# Minibinder substitutions against a Spirochaetales HEPN domain-containing protein

Target, a HEPN domain-containing protein from Spirochaetales: MSDKNIDNNAPKVSNEVLEWVRFAEMDYTTANHLDKTLYPKPMEIICYHCQQCAEKYLKALTEYLGKEIEKTHDLGNLATTISESIEVPQNVLVSCAKLTQYGVKIRYSQEFEMSDSHVRAALADMENVRTWCKDKLNIKA

Starting minibinder: PNRYGKALYNHYKDFMSKDEARRAMRSLLKLYGVDSPSELDDPDSPLGRFLASFADDDDDDDDFDDFLR

This is the structural model for those sequences.
Amino acid sequence: MSDKNIDNNAPKVSNEVLEWVRFAEMDYTTANHLDKTLYPKPMEIICYHCQQCAEKYLKALTEYLGKEIEKTHDLGNLATTISESIEVPQNVLVSCAKLTQYGVKIRYSQEFEMSDSHVRAALADMENVRTWCKDKLNIKA
Amino acid sequence: PNRYGKALYNHYKDFMSKDEARRAMRSLLKLYGVDSPSELDDPDSPLGRFLASFADDDDDDDDFDDFLR
């Protein structure tokens, strides 16, 4: 009797996962919007939204895999949790490490000056994490 | 009354003037089809929930919270 929907017990994209993805896509859209429309270019907040997009995608994937979401901005930690279930490519791990710096309050650290090359790299790293997560979530583009 | 945009706006203010942060927030709200800042108070809207996602980690991160009392 219960075999009509065999996939009911398969990992499914839950409403919670979809909500994380929706929020991540809003960060993605926001980062690109700010990059294209505001002058002077708000480099720090563009990179912040790149980190937030990646963070929310990693949280979506963590939830999808049935793992507990750690309360952290450290994308490496989120990727480590995911790696318990699936292999995380090295290029994705590098992107996570690079983006993590933008999720902290750099206002109290004066050692780092933002440049356009940082923004360009952050956008690329965001896309790398985003594309990988969407593939693993089996979400149509 | 408006908590859901506060965390993001405060983050923007760390990197730009108050007027610039307000313009960035309004640009973002317009991007998502919001005409009035009062809609930031709607926790049931997709935008309200998105904005709330920034607040869950940042309630005690800002040394300036005490100055608001």

All structures and binding effects were computed rather than measured, and may be mistaken.

## Trial 1: p.Phe50Leu

Binder Phe50, in helix 3, rested against target Phe23, Met26 and Asp27. Replacing it with leucine made for a far worse predicted binder, so the starting design was kept. No reliable pose emerged. Leucine is hydrophobic but smaller, suggesting that this patch needed the broad face of a ring.

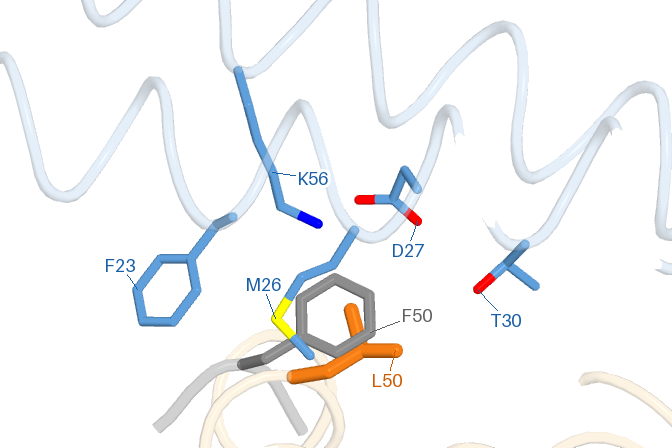
The p.Phe50Leu site is shown near target Phe23, Met26 and Asp27, with the old side chain gray, the new one orange and target residues blue. These views use one predicted model apiece and draw its polar contacts as dashes; the text counts only contacts that most of the models share.

## Trial 2: p.Glu20Tyr, p.Ala24Lys, p.Phe54Val, p.Asp62Glu

In binder helix 2, Glu20 grazed target Pro40, and Ala24 grazed target Leu38 and Ile45. Binder Phe54, in helix 3, lay against target Asp27, Tyr48, His49 and Gln52, while binder Asp62, in helix 4, had no stable contact.

The variant showed greatly reduced predicted binding and was dropped. It could not be placed confidently. Losing the ring at 54 or crowding a lysine against hydrophobic residues may have contributed.

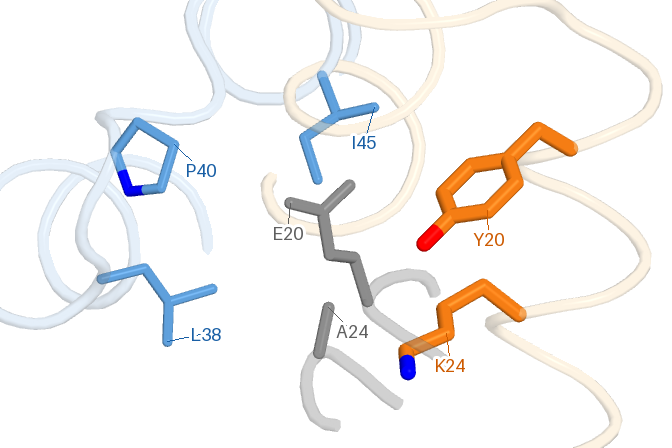
Substitutions p.Ala24Lys and p.Glu20Tyr are overlaid on the earlier pose beside target Leu38, Pro40 and Ile45.

## Trial 3: p.His11Phe, p.Asp14Ala, p.Phe54Glu, p.Asp62Gln

In binder helix 1, His11 touched target Tyr48, and Asp14 formed a salt bridge with target Arg107. Binder Phe54 and Asp62 sat as in trial 2.

Predicted binding deteriorated sharply, and the starting design stayed. Phe11 touched target Ile45 and Tyr48, Ala14 lost the bridge, and Gln62 made no lasting contact. Glu54 hydrogen-bonded to target Tyr48 and paired with Lys56, but approached the like-charged Asp27. Binder Leu8 and Tyr12 stopped packing against target His49. The new polar bonds apparently could not offset these losses.

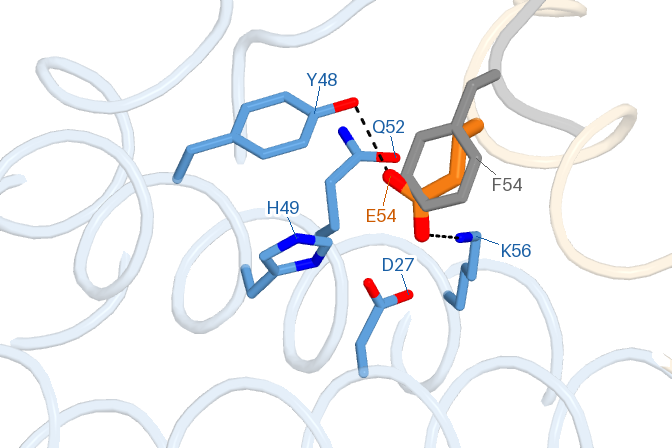
The p.Phe54Glu site is shown with target Asp27, Tyr48 and Lys56.

## Trial 4: p.Phe50Asn

Asparagine replaced the binder ring covering target Phe23, Met26 and Asp27. Predicted affinity fell steeply, and the substitution was discarded. With no dependable pose, the likely explanation was that a small amide could not cover this largely hydrophobic patch.

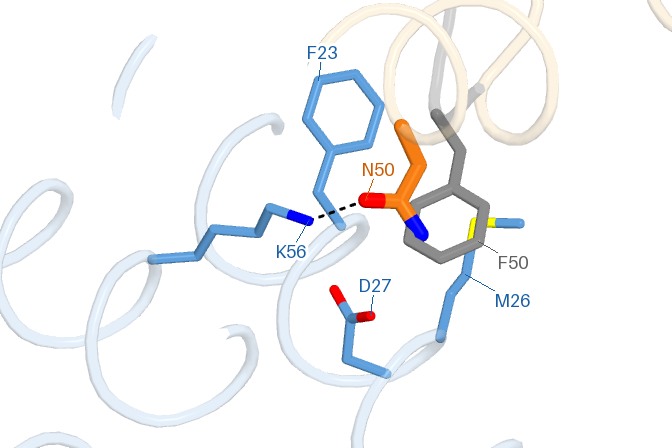
The p.Phe50Asn site is shown with target Phe23, Met26 and Asp27.

## Trial 5: p.Tyr12Leu, p.Asp14Thr, p.Phe50Asn, p.Phe54Leu

Binder Tyr12, in helix 1, lay against target Ile45 and His49 and hydrogen-bonded to the histidine. Binder Asp14 paired with target Arg107, and both helix 3 phenylalanines faced the target.

Together, the changes greatly decreased the binder's predicted affinity and were not kept. No credible pose was found. Three rings were lost, though p.Phe50Asn alone had already sufficed for such a fall.

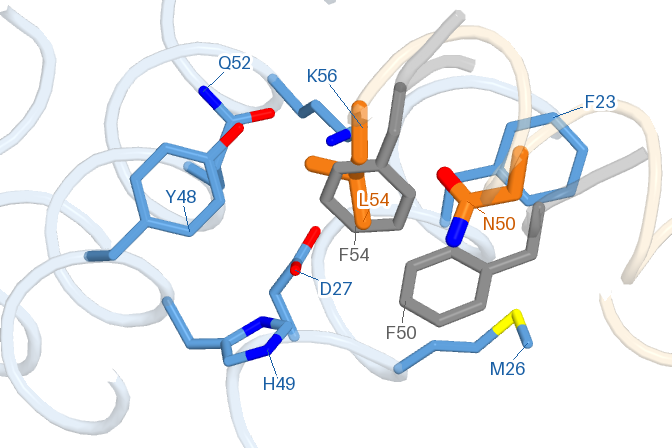
Substitutions p.Phe54Leu and p.Phe50Asn are shown with target Phe23, Met26, Tyr48 and His49.

## Trial 6: p.Tyr32Phe

Binder Tyr32, in helix 2, rested on target Met26 and hydrogen-bonded to its backbone and to Thr30. The variant gained predicted affinity and became the best design so far. Phe32 gave up both bonds but touched target Met26 and Thr29. The hydroxyl's bonds may not have repaid the cost of removing it from water.

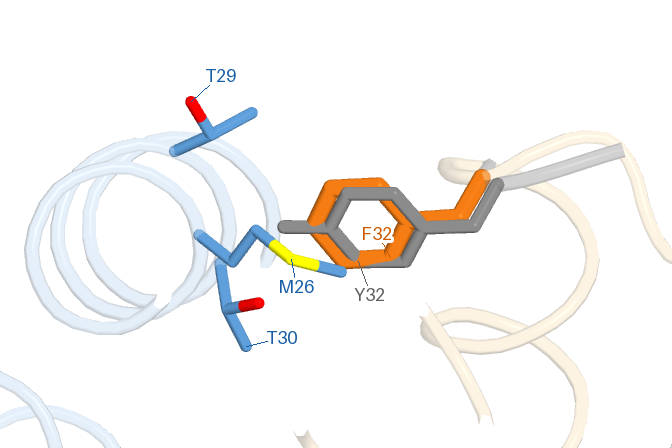
The p.Tyr32Phe site is shown with target Met26, Thr29 and Thr30.

## Trial 7: p.Asp14Glu, p.Phe32Val, p.Phe50Asn, p.Ser53Gln

Binder Asp14 touched target Arg107, and binder Phe32 and Phe50 shared target Met26. Binder Ser53, in helix 3, met target Phe23 and hydrogen-bonded to Lys56.

The set made for a much worse predicted binder than the best design so far and was dropped. Its placement was uncertain. Asn50 was again the likely liability, obscuring the other substitutions' effects.

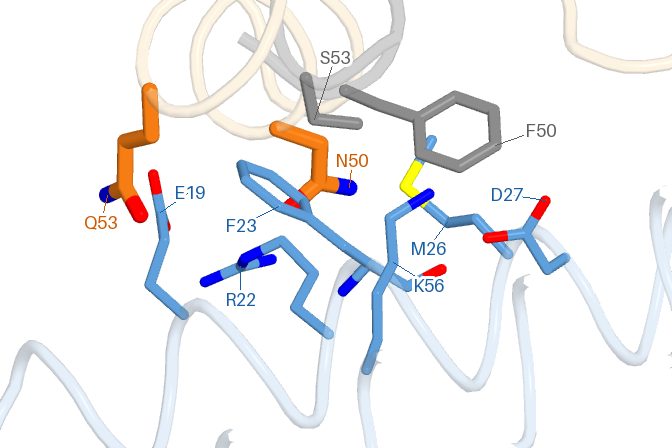
Substitutions p.Phe50Asn and p.Ser53Gln are overlaid on the earlier pose near target Phe23, Met26 and Lys56.

## Trial 8: p.Glu20Gln

Binder Glu20 only brushed target Pro40, in a loop. The neutral variant showed reduced predicted binding, so glutamate stayed. Gln20 skimmed target Leu38, Tyr39 and Pro40; these faint contacts did not explain the decline.

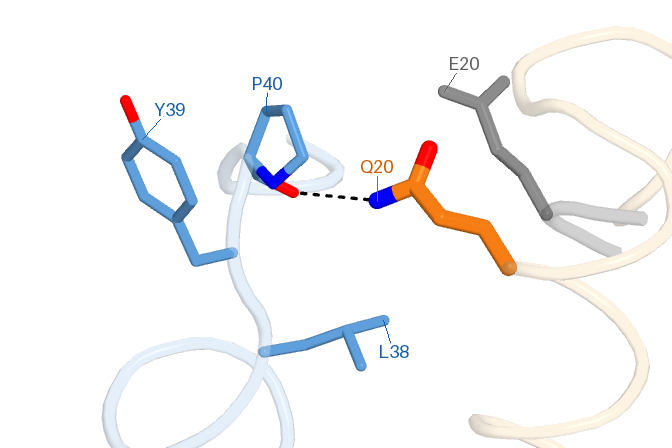
The p.Glu20Gln site is shown with target Leu38, Tyr39 and Pro40.

## Trial 9: p.Phe54Tyr

Binder Phe54 sat among target Asp27, Tyr48, His49 and Gln52. Predicted binding deteriorated versus the best design so far, which was retained. Tyr54 still touched target Tyr48 and Gln52 and hydrogen-bonded to Asp27 and His49, while binder Leu47 reached target Met26. Burying the hydroxyl perhaps cost more than its bonds returned.

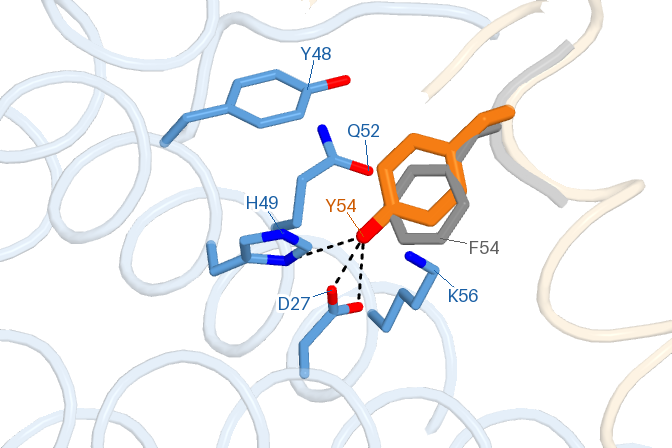
The p.Phe54Tyr site is shown with target Asp27, Tyr48, His49 and Gln52.

## Trial 10: p.His11Ile, p.Arg23Glu, p.Leu31Ala, p.Phe50Tyr

Binder His11 touched target Tyr48. In binder helix 2, Arg23 grazed target Tyr39, and Leu31 lay against target Thr29 and His33. Binder Phe50 covered target Phe23, Met26 and Asp27.

Predicted affinity improved, and all four substitutions entered the best design so far. Ile11 touched target Tyr48 and Arg107, Glu23 met target Leu38, and Ala31 retained only target His33. Tyr50 preserved the ring's contacts and added a hydrogen bond to target Asp27.

Binder Ser27 gained a backbone hydrogen bond to target His33, a hydrogen bond to Thr37 and contact with Leu38, while binder Ser53 lost its bond to target Lys56. Closer seating of helix 2 and the new hydroxyl may both have helped, but no substitution was isolated.

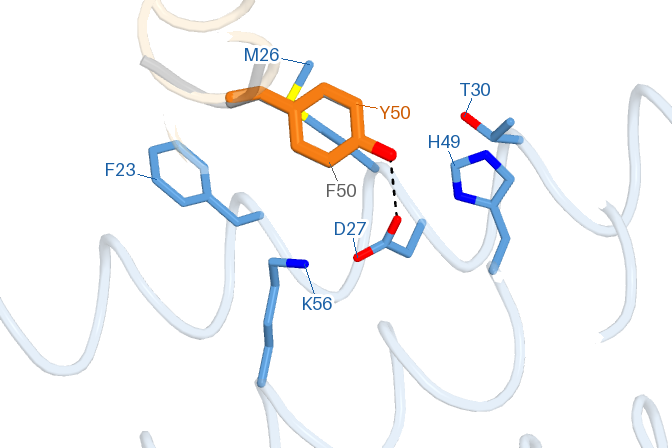
The p.Phe50Tyr site is shown with target Phe23, Met26 and Asp27.

## Trial 11: p.Asp14Lys, p.Ala31Leu, p.Pro46Trp, p.Leu47Tyr

Binder Asp14 paired with target Arg107, and binder Ala31 touched target His33. In binder helix 3, Pro46 grazed target Arg22, Phe23 and Met26, and Leu47 rested on that methionine.

The changes decreased predicted affinity and were not carried forward. Lys14 traded the salt bridge for a hydrogen bond to the target Ile106 backbone. Leu31 regained target Thr29, Trp46 lay on target Arg22 and Met26, and Tyr47 kept the methionine contact. The charge reversal, and a lost backbone bond from binder Ser27 to target His33, may have outweighed the added packing.

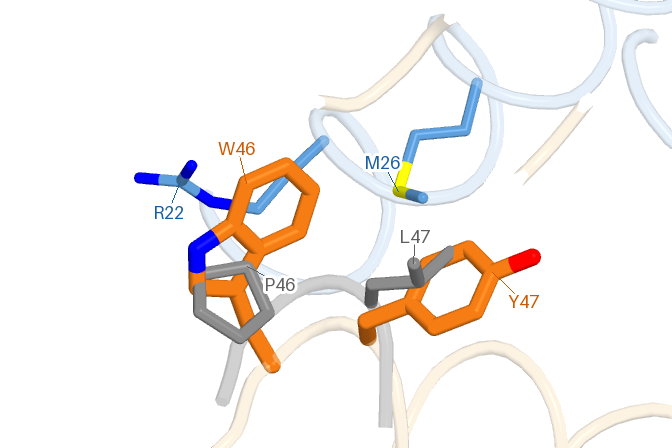
Substitutions p.Pro46Trp and p.Leu47Tyr are shown with target Arg22 and Met26.

## Trial 12: p.Ile11Gln, p.Ala24Val, p.Ala31Leu, p.Pro46Trp

Binder Ile11 touched target Tyr48 and Arg107, and binder Ala24 brushed target Leu34, Leu38 and Ile45. Binder Ala31 and Pro46 sat as in trial 11.

The variant lost considerable predicted affinity and was dropped. Val24 met target Leu38, and Leu31 and Trp46 repeated their previous contacts. Gln11 kept only target Tyr48, and binder Asp14 lost its salt bridge, suggesting that a loosened helix 1 contributed.

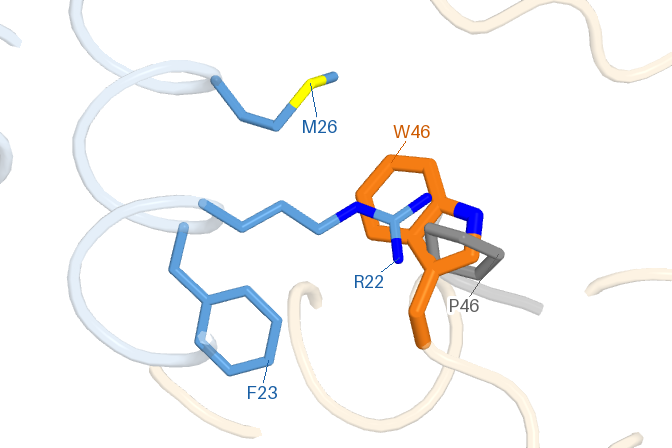
The p.Pro46Trp site is shown with target Arg22, Phe23 and Met26.

## Trial 13: p.Leu51Val

Binder Leu51, in helix 3, had no stable target contact. Valine made for a worse predicted binder, so leucine stayed. Val51 made no lasting contact either. The effect was perhaps internal, since beta-branched valine suits helices less well.

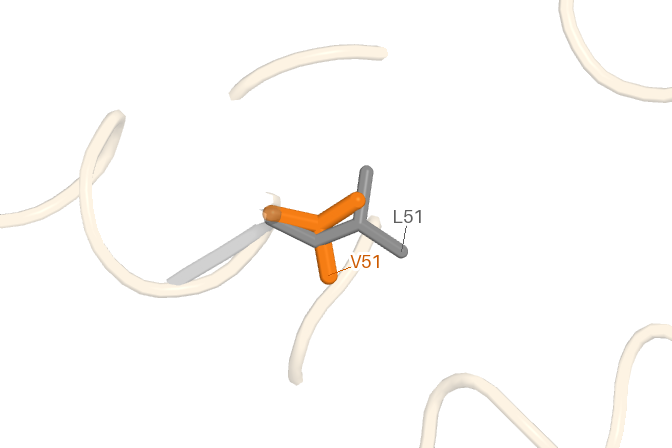
The p.Leu51Val site is shown with no target residue near enough to draw.

## Trial 14: p.Tyr50Asn

Binder Tyr50 covered target Phe23, Met26 and Asp27 and hydrogen-bonded to the aspartate. The variant showed greatly reduced predicted binding and was discarded. No reliable pose remained, suggesting that hydrogen-bonding ability could not replace the ring.

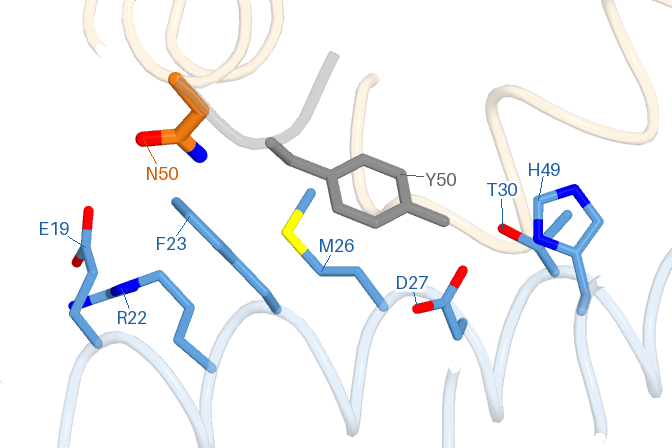
Substitution p.Tyr50Asn is overlaid on the earlier pose near target Phe23, Met26 and Asp27.

## Trial 15: p.Asp14Ser, p.Phe15Val, p.Ser27Pro, p.Asp56Asn

In binder helix 1, Asp14 paired with target Arg107, and Phe15 touched target Glu44, Ile45, Ile106 and Arg107. Binder Ser27 bonded to target His33 and Thr37, and binder Asp56, in a loop, grazed target Lys71.

Predicted binding deteriorated sharply, leaving the best design so far unchanged. Ser14 and Val15 both lost target Arg107, and Pro27 made no steady contact, although Asn56 hydrogen-bonded to target His73. Proline, which lacks a hydroxyl and strains helices, probably compounded the helix 1 losses.

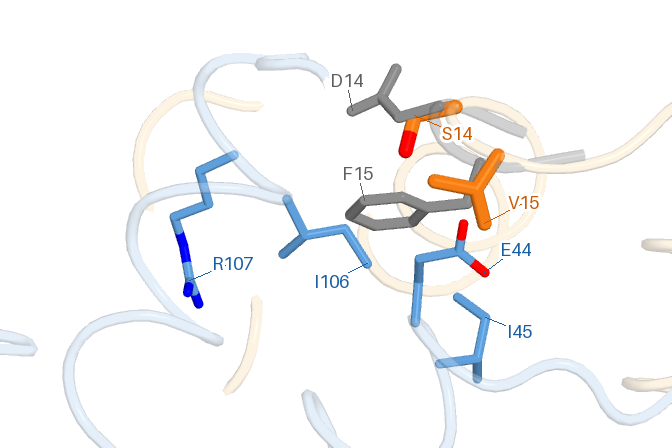
Substitutions p.Phe15Val and p.Asp14Ser are shown with target Glu44, Ile45, Ile106 and Arg107.

## Trial 16: p.Phe54Ile

Binder Phe54 now rested on target Tyr48 and Gln52. Predicted affinity after the substitution was much reduced, and phenylalanine stayed. Ile54 held no stable contact, and binder Asp14 and Glu23 lost their target partners. The shorter, branched side chain probably could not reach where the ring had.

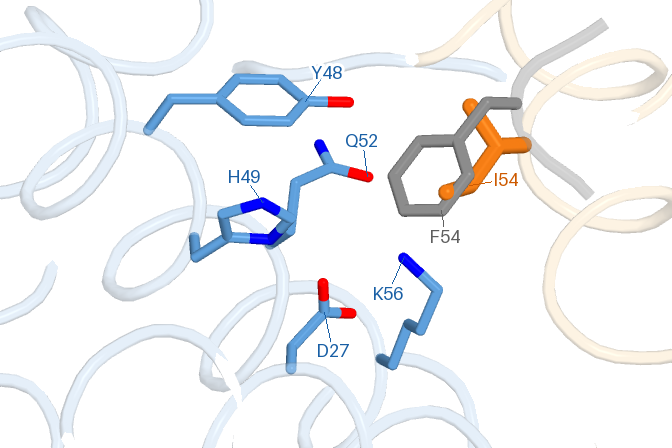
The p.Phe54Ile site is shown with target Tyr48, His49 and Gln52.

## Trial 17: p.Tyr12Ile

Binder Tyr12 lay against target Ile45 and His49, hydrogen-bonding to the latter. The change greatly decreased predicted affinity and was not kept. No trustworthy pose emerged. Ring and hydroxyl went together, so either could have mattered.

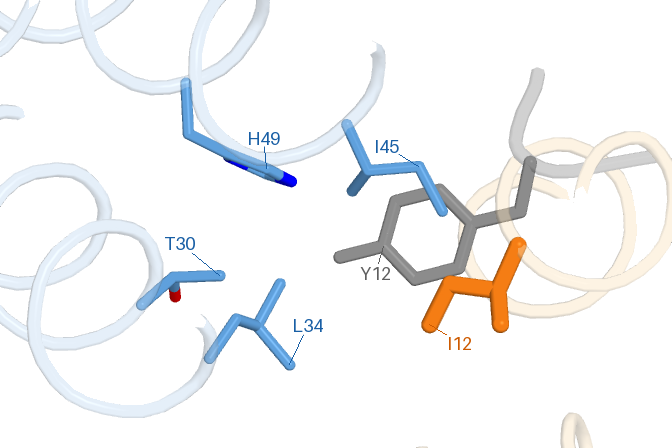
The p.Tyr12Ile site is shown with target Ile45 and His49.

## Trial 18: p.Tyr50Thr

Threonine replaced the binder tyrosine facing target Phe23, Met26 and Asp27. The variant lost much predicted affinity and was dropped. It could not be placed confidently; a hydroxyl on so short a side chain apparently could not stand in for the ring.

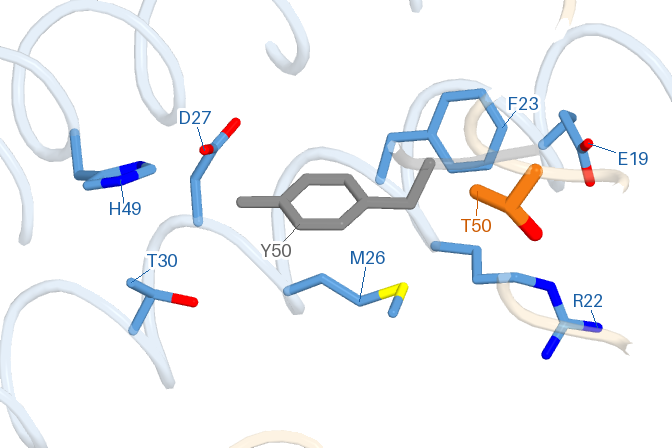
Substitution p.Tyr50Thr is overlaid on the earlier pose near target Phe23, Met26 and Asp27.

## Trial 19: p.Glu23Leu, p.Leu28Ala, p.Arg49Tyr, p.Phe54Asp

In binder helix 2, Glu23 touched target Leu38, and Leu28 touched target Thr30. Binder Arg49, in helix 3, paired with target Glu19 and met Phe23, near the like-charged Arg22. Binder Phe54 rested on target Tyr48 and Gln52.

The set made for a far worse predicted binder and was discarded. The pose shifted: Leu23 lost contact, Ala28 only grazed target Thr30, Tyr49 hydrogen-bonded to target Lys71, and Asp54 bonded to target Tyr48 and His73. Both the Arg49 and Asp14 salt bridges of the binder vanished. Losing several anchors together probably unseated it.

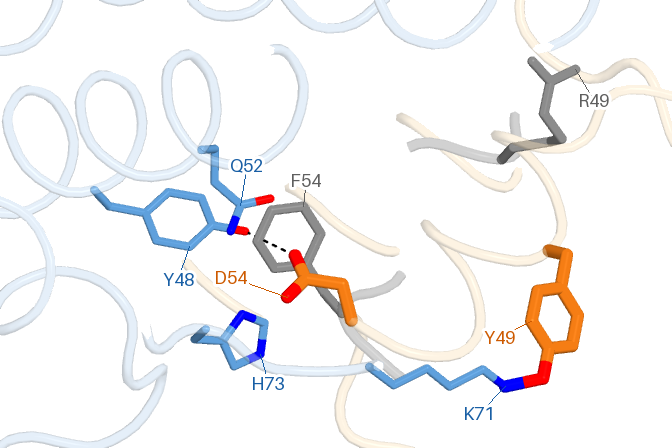
Substitutions p.Phe54Asp and p.Arg49Tyr are shown near target Tyr48, Gln52, Lys71 and His73, with the old binder overlaid on the new pose.

## Final design

The overall best came from trial 10 and carried p.His11Ile, p.Arg23Glu, p.Leu31Ala, p.Tyr32Phe and p.Phe50Tyr. It was predicted to bind far better than the starting design, with a confidently modelled interface.

Final sequence: PNRYGKALYNIYKDFMSKDEAREAMRSLLKAFGVDSPSELDDPDSPLGRYLASFADDDDDDDDFDDFLR

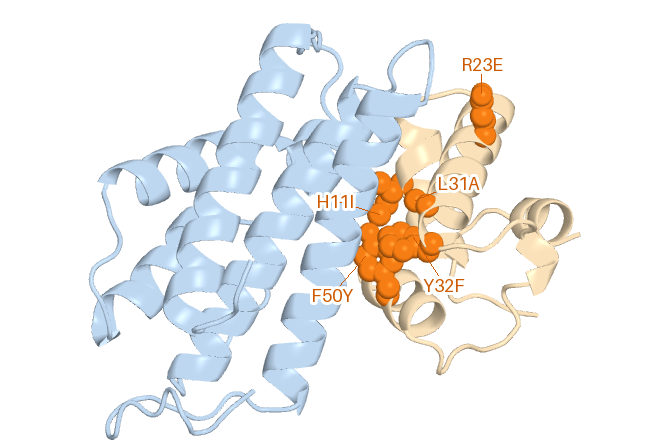
The final complex is shown with the target pale blue, the binder pale orange and side chains that differ from the start as orange spheres.

## What the predictions favored

The predictions favored three aromatic binder anchors: Tyr12 against target Ile45 and His49, tyrosine or phenylalanine at 50 over target Phe23, Met26 and Asp27, and Phe54 against target Tyr48 and Gln52. Every variant lacking one of these rings fared far worse. Extra hydrogen bonds were no guarantee, since phenylalanine outperformed tyrosine at binder positions 32 and 54.

With less direct evidence, they favored binder Ile11, Phe15 and acidic Asp14 around target Arg107, a small polar Ser27 bonding to target His33 and Thr37, and basic Arg49 opposite target Glu19. Binder Glu20 and Leu51 were worth keeping despite little or no target contact. The changes to avoid were aliphatic or small polar replacements for the anchors, negative charge at 54 and, more tentatively, proline at 27 or added bulk at 31 and 46.